Mutational Analysis of a Minibinder Against a Guanylate Kinase-Like Protein

Target sequence: MNTNSVVVLVGPSGVGKDTLIDLIVARSEYCRFPVYTTRLVRDGEIDGVHYNFISHTHFAQLFDNNSLLERFEVEGNFYGLCLDDLKIALAKNKKLITHMSIEGLVKLKESGVKLTSIWIQSPYPGAVMKRLRKRGLSEKEIVTRINHESTEEKFESLFDHTIVNHDYQQEQVAISIINFLNKK

Starting binder sequence: MSSSLTDEQKERLKNIMLKIFGPEAEENYEFDEEEGSLIYIRKTKDKITYFVFFIDDDGGVMAEVYVEEL

This is the structural model for those sequences.
Amino acid sequence: MNTNSVVVLVGPSGVGKDTLIDLIVARSEYCRFPVYTTRLVRDGEIDGVHYNFISHTHFAQLFDNNSLLERFEVEGNFYGLCLDDLKIALAKNKKLITHMSIEGLVKLKESGVKLTSIWIQSPYPGAVMKRLRKRGLSEKEIVTRINHESTEEKFESLFDHTIVNHDYQQEQVAISIINFLNKK
Amino acid sequence: MSSSLTDEQKERLKNIMLKIFGPEAEENYEFDEEEGSLIYIRKTKDKITYFVFFIDDDGGVMAEVYVEEL
């Protein structure tokens, strides 16, 4: 029985997930799980370690046959995680770390894979929140629920840990994540 | 990037909201066409929570959560 879990970082673009993963990998036994990508390998990258570098045609085949949990596009290149590859790697007792969207996290949880999820928050309020306050939208649509179900608990239950990643504190944030993971 | 949500994108955002919060969430959400997001609002006795789901720059579904104390 596989007792290892994959560590999954979730957070908006630009919050520093890749930098945190690099820092964690450098300071722990965790290895980056190599997702598939269509971009070309860069200096210092190793196929099968950092990514699985493949053609656009091969990527399309993997996507069309539902081998990928989700697909991302960055600057004309695609990225995708293969669930079967992840399961095989976890069966080998590897400590793996990756990142994904909320949609990807929900799909991974539905697959039954053991995971530890970490929410990486931006330290800055978003433009949407400022507009919501100005519009007064919340007052009209708020329903006082006597049922007392905590909707925050449902969203928070997606994540085992939450971290704010400040621009100049990325190393301390990575160490705090490692400490959290070591206590599990 | 600010653009109108496609019907596919709206369905993806709604599906994620429903998977997380259950079918009752369908009673208290809206699409913000200007920002390209789905907003689910929850008020308790002491706070208002805004769950904002959007299509991130890489095409993945992401969220922001804001809490306003009452």

The target was a guanylate kinase-like domain-containing protein from Bacteria candidate phyla. The 70-residue binder initially covered the target's Gly11–Ser13 loop, a hydrophobic surface including Ile102, Trp119 and Phe155, and a helix bearing Val128, Met129, Leu132 and several arginines. All structures and binding outcomes here were computed, not measured.

Each design was made from the best one so far, termed the baseline. Mutated residues belong to the binder and their contact partners to the target.

1. Isoleucine 20 to valine was combined with tyrosine 50 to tryptophan. In silico, affinity improved over the starting design, and this became the baseline. In a shifted pose, the smaller Val20 only grazed Phe155 and Leu158, while position 50 moved from Met129 and Leu132 to Arg131 and Arg135. An indole can stack favorably against arginine, but neither mutation was tested alone.

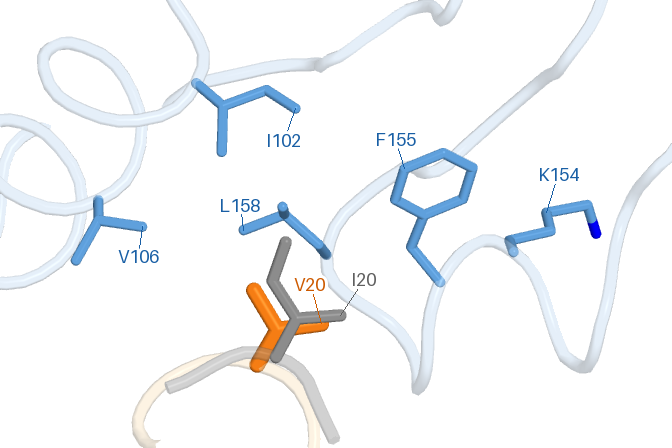
Isoleucine 20 to valine near Phe155 and Leu158, with the old side chain gray, the new one orange and target residues blue. In every panel, a dashed line is a polar contact in that particular model; some don't hold up in repeat predictions, and the text doesn't count them.

2. Carrying aspartate 56 to asparagine and alanine 63 to tyrosine, the binder was predicted to bind far worse than the baseline. Position 56 lost its hydrogen bonds to Ser13, and position 63 left Phe155 for Ile102 and Trp119. The pose shifted, perhaps because a ring could not fit where a methyl group had.

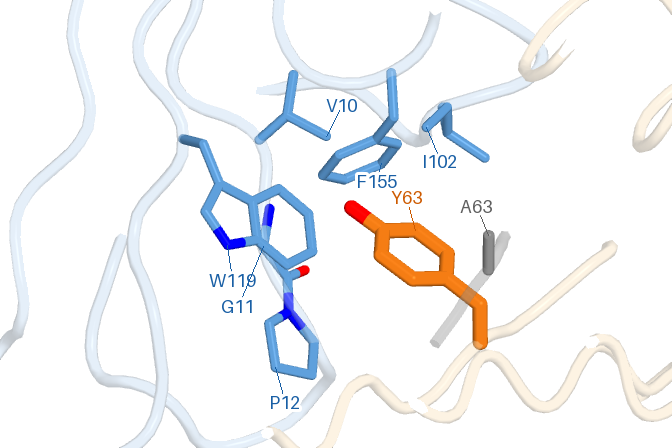
Alanine 63 to tyrosine near target Ile102, Trp119 and Phe155.

3. With aspartate 32 to glutamate, isoleucine 39 to threonine, phenylalanine 54 to methionine and glutamate 68 to isoleucine, modelled binding strength shrank sharply. The salt bridge at position 32 moved from Arg131 to Arg135, and position 68 exchanged its bridge to Arg145 for packing against Glu141. Thr39 and Met54 scarcely reached the target helix, suggesting a cost from looser packing.

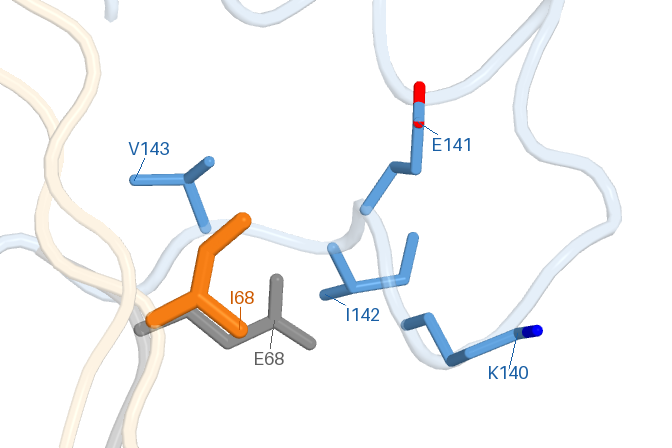
Glutamate 68 to isoleucine near target Glu141, with the old binder superimposed on the new pose.

4. Phenylalanine 51 to tyrosine with aspartate 58 to glutamine improved computed affinity, and both were carried forward. The binder's Tyr51 stayed against Phe155. Loop residue 58 left Phe72 and Glu73 to lie against the target's Tyr51 and Tyr79, hydrogen-bonding to the former. A longer polar side chain may suit these rings, although the pose also shifted.

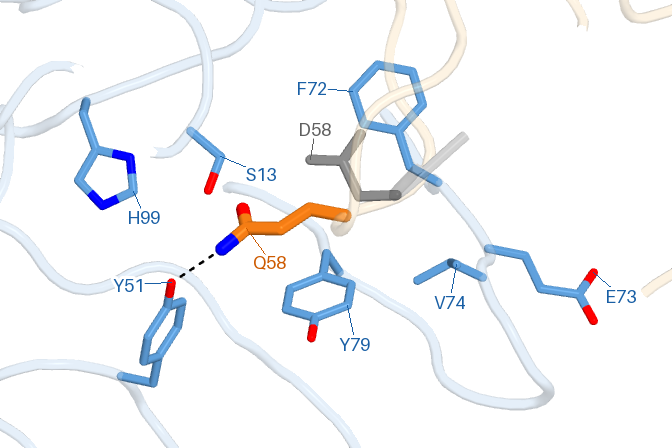
Aspartate 58 to glutamine near target Tyr51, Phe72 and Tyr79.

5. Bearing tryptophan 50 to phenylalanine and glutamine 58 to arginine, the binder was expected to bind much worse. Trp50, in the third strand, had by now settled against Met129 and the Leu137–Glu139 stretch, and the smaller ring no longer reached that stretch. Arg58 left the target tyrosines for His99 and a salt bridge with Asp18. Either loss could have contributed.

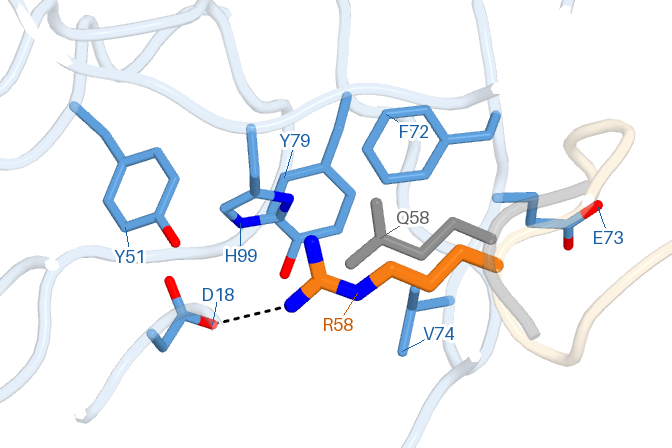
Glutamine 58 to arginine near target Asp18, Tyr51 and His99.

6. For glutamate 34 to glutamine with glutamate 35 to tryptophan, predicted binding strength fell steeply. These loop residues lost their salt bridges to Arg135 and Arg131, respectively, although Trp35 still rested against Arg131. Bulk apparently could not replace negative charge beside this basic helix.

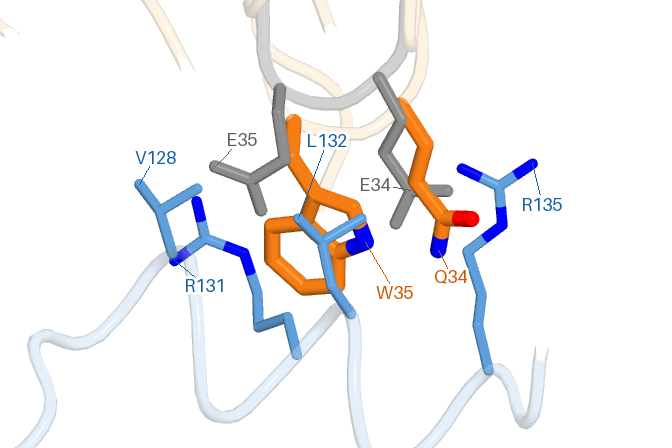
Glutamate 34 to glutamine and glutamate 35 to tryptophan near target Arg131 and Arg135.

7. This design joined glutamate 24 to aspartate, isoleucine 41 to leucine, glycine 60 to arginine and methionine 62 to phenylalanine. In silico, affinity declined greatly. Position 24 lost its bridge to Lys154, and position 41 its packing around Ile142. Arg60 met Phe72 and Ser101, while Phe62 lost methionine's contacts with Ile102 and Trp119, possibly because a rigid ring fitted poorly.

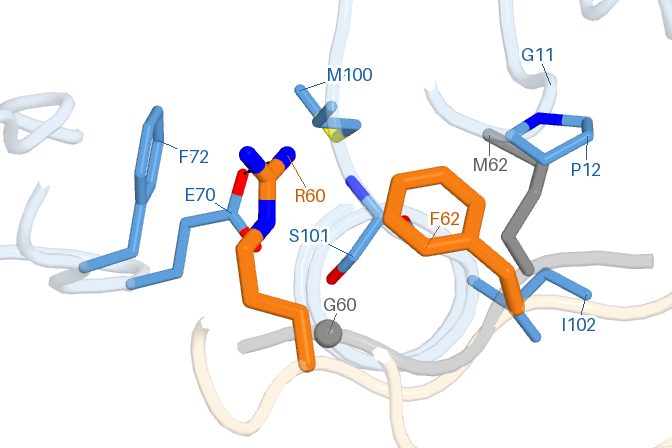
Methionine 62 to phenylalanine and glycine 60 to arginine near target Pro12, Phe72 and Ser101.

8. Carrying phenylalanine 21 to leucine, tryptophan 50 to leucine, glutamine 58 to leucine and alanine 63 to glutamate, the binder was predicted to bind far worse. Leu21 only brushed Phe155, Leu50 lost the Leu137–Glu139 stretch, and Leu58 could not hydrogen-bond to the target's Tyr51. Glu63 bonded to the Ile102 backbone but brought charge into hydrophobic surroundings, a plausible further penalty.

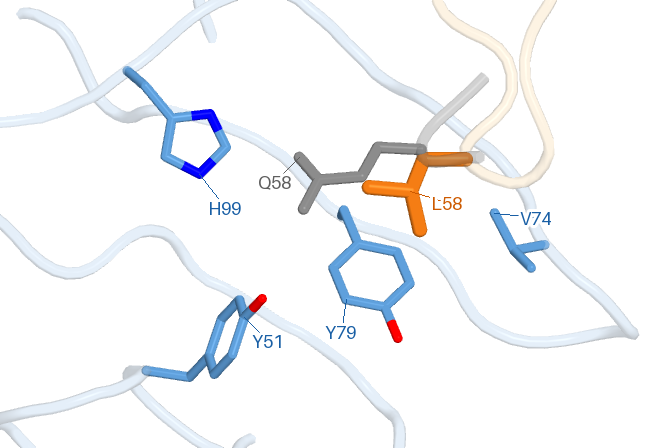
Glutamine 58 to leucine near target Tyr51 and Tyr79.

9. With methionine 1 to histidine, glutamate 24 to tyrosine, alanine 63 to isoleucine and valine 65 to histidine, modelled binding strength dropped sharply. The binder could not be placed reliably, so no new contacts could explain the result. In the baseline, Glu24 had paired with Lys154, and Ala63 and Val65 had both touched Phe155.

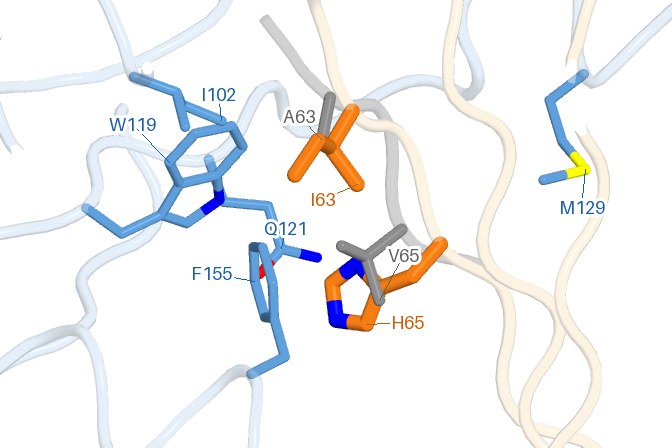
Alanine 63 to isoleucine and valine 65 to histidine, with target Trp119 and Phe155.

10. Aspartate 56 to methionine with glycine 59 to tyrosine greatly lowered computed affinity. Both original residues had only skimmed the target. Met56 found no lasting partner, while Tyr59 lay against Ser13, Phe72 and Val74 in a different pose. Replacing glycine may have crowded the site or strained the start of the fourth strand.

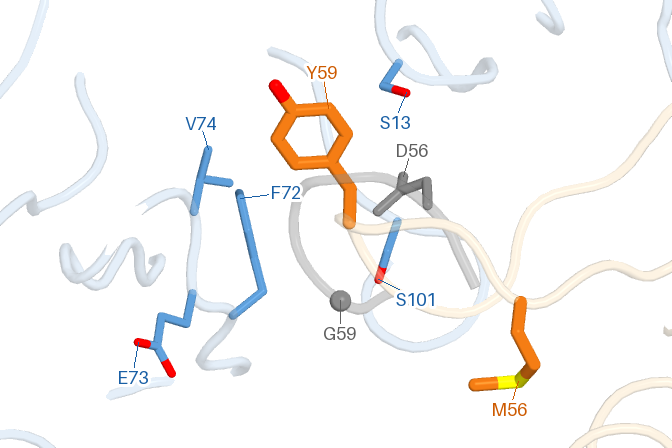
Glycine 59 to tyrosine and aspartate 56 to methionine near target Ser13, Phe72 and Val74.

11. Given isoleucine 39 to glutamine and lysine 43 to leucine, the binder was expected to bind worse. Gln39 kept Leu132 but traded packing against Ile142 for a hydrogen bond to Arg145. Leu43 retained its backbone pairing with Asn147 and touched Ile146, but lost the salt bridge to Glu139. The second strand's new contacts apparently did not repay these losses.

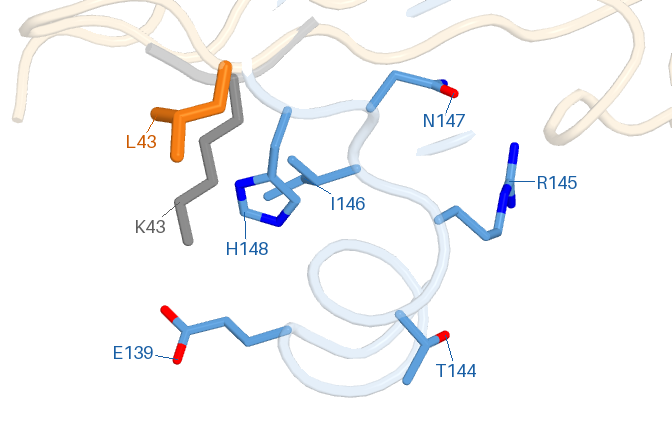
Lysine 43 to leucine near target Glu139, Ile146 and Asn147.

12. For lysine 19 to isoleucine, glutamate 30 to arginine, phenylalanine 54 to tyrosine and glutamine 58 to arginine, predicted binding strength grew, and all four entered the baseline. Ile19 kept Val106 but gave up a bridge to Glu110, Arg30 paired with Glu141, and Tyr54 added hydrogen bonds to Ser13 while retaining Val128. Unlike in design 5, Arg58 held both target tyrosines as it reached His99, suggesting that its fit depended on the accompanying mutations.

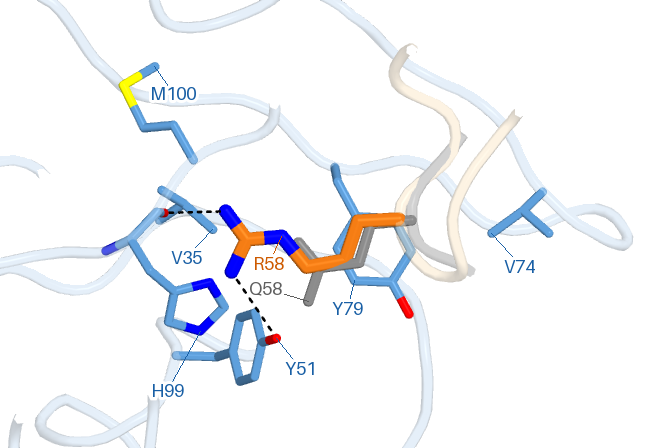
Glutamine 58 to arginine near target Tyr51, Tyr79 and His99.

13. Valine 67 to threonine with glutamate 68 to isoleucine left affinity on par with the baseline in silico, and neither was retained. Position 67 remained at the margin near Glu152. Ile68 removed both an attraction to Arg133 and a repulsion from Glu139, effects that may have cancelled.

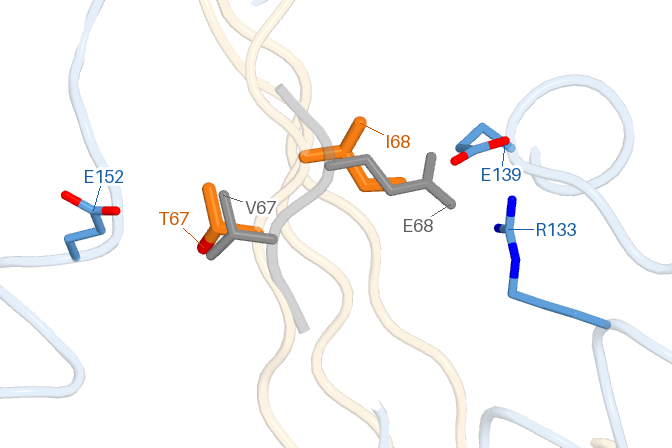
Glutamate 68 to isoleucine and valine 67 to threonine near target Arg133, Glu139 and Glu152.

14. Carrying phenylalanine 21 to leucine and methionine 62 to asparagine, the binder was predicted to bind like the baseline, which stood. Leu21 preserved packing with Thr151 and Phe155. Asn62 surrendered most of methionine's packing but hydrogen-bonded to the backbones of Gly11 and Ile102, which plausibly compensated.

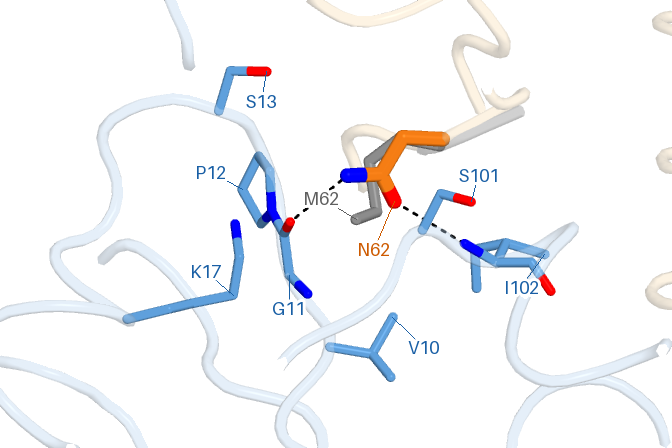
Methionine 62 to asparagine near target Gly11, Ser101 and Ile102.

15. With isoleucine 16 to leucine and methionine 62 to tyrosine, computed binding strength shrank greatly. Position 16, in the first helix, moved from Glu103 to Ile102. Tyr62 touched Ser13 and Ser101 but abandoned Val10–Pro12, Ile102 and Trp119. Together with design 7, this suggested that position 62 accommodated rings poorly, though neither ring was tested alone.

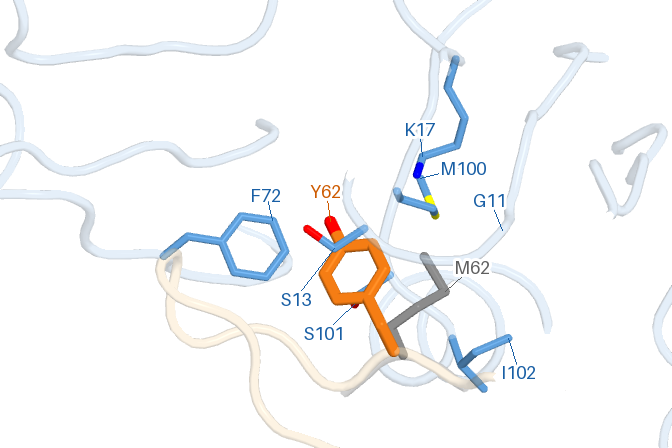
Methionine 62 to tyrosine near target Ser13 and Ser101.

16. Arginine 12 to leucine with tyrosine 66 to glutamate caused a large decline in modelled affinity. Leu12 could not maintain the salt bridge to Glu103. Glu66 kept Met129 and formed a bridge to Arg133, but lost the ring's packing against Pro125 and Arg133. The new charge pair seemed insufficient to offset these losses.

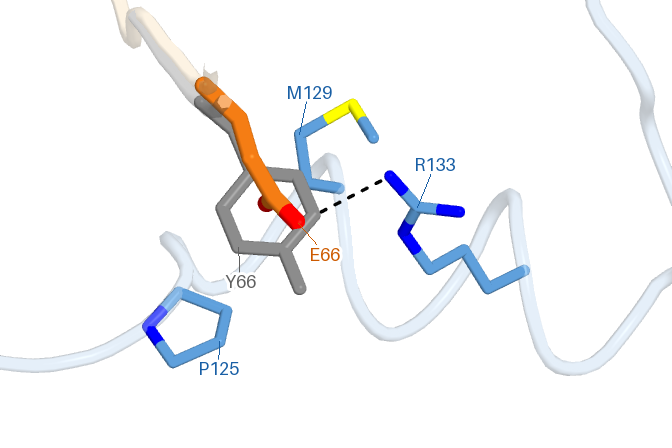
Tyrosine 66 to glutamate near target Pro125, Met129 and Arg133.

17. Bearing arginine 30 to glutamate and arginine 42 to valine, the binder was expected to bind about as well as the baseline, which was kept. Glu30 lost Glu141 but still touched Ile142. Val42 stayed on Thr151 and replaced a hydrogen bond to the Glu149 backbone with packing against Asn147 and Glu152. The lost bonds were presumably either minor or compensated.

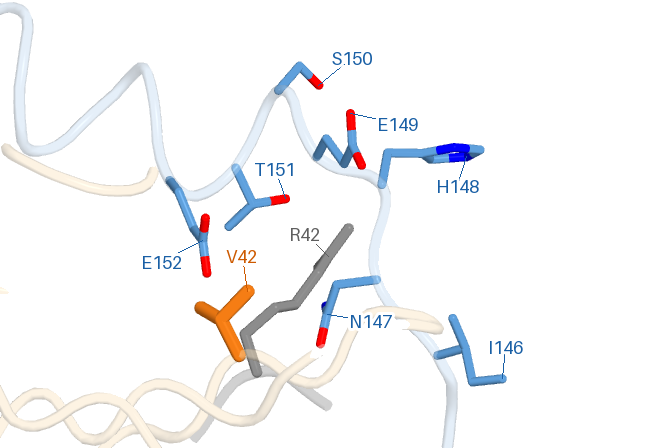
Arginine 42 to valine near target Asn147, Thr151 and Glu152.

18. For arginine 12 to glutamate, glutamate 27 to aspartate, glutamate 34 to tryptophan and glutamate 64 to threonine, predicted binding strength diminished. Asp27 gained a salt bridge to Arg145, but Glu12 faced the like-charged Glu103, and Trp34 lost the bridge to Arg135. Thr64 forfeited hydrogen bonds to the Ala127–Met129 backbone, where glutamate had probably capped the start of the target helix.

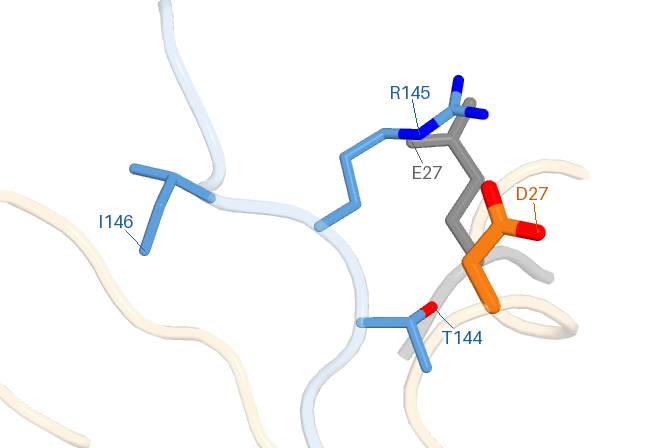
Glutamate 27 to aspartate near target Thr144 and Arg145.

Design 12 was the best overall, with a confidently modelled interface and far better predicted binding than the starting design. It differed from the start by Ile19, Val20, Arg30, Trp50, Tyr51, Tyr54 and Arg58, accumulated in designs 1, 4 and 12.

Final binder sequence: MSSSLTDEQKERLKNIMLIVFGPEAEENYRFDEEEGSLIYIRKTKDKITWYVFYIDDRGGVMAEVYVEEL

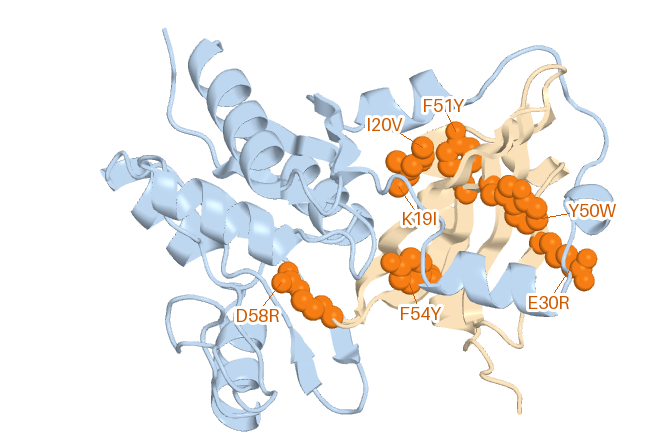
The final complex, with the target pale blue, the binder pale orange and side chains that differ from the start as orange spheres.

Because mutations always came in groups, preferences at single positions remained inferences. The predictions favored hydrophobic or aromatic side chains at binder positions 20, 21, 51 and 65, with a small alanine at 63, around the target's Phe155. They also favored large aromatics at 50 and 66 beside Met129, tyrosine at 54 reaching Ser13, and a long hydrogen-bond donor at 58 against the target tyrosines. Position 62 accepted methionine or asparagine. Around this core they favored complementary charge, with bases at binder positions 12 and 43 facing Glu103 and Glu139, acids at 34 and 35 facing Arg135 and Arg131, and glutamate at 64 meeting the start of the target helix.

Binder positions 30, 42, 67 and 68 appeared more tolerant in the final background. The predictions disfavored designs that enlarged Gly59 or Ala63, placed a ring at 62, shrank Trp50, or removed the binder's complementary charges at 12, 34, 35 and 43.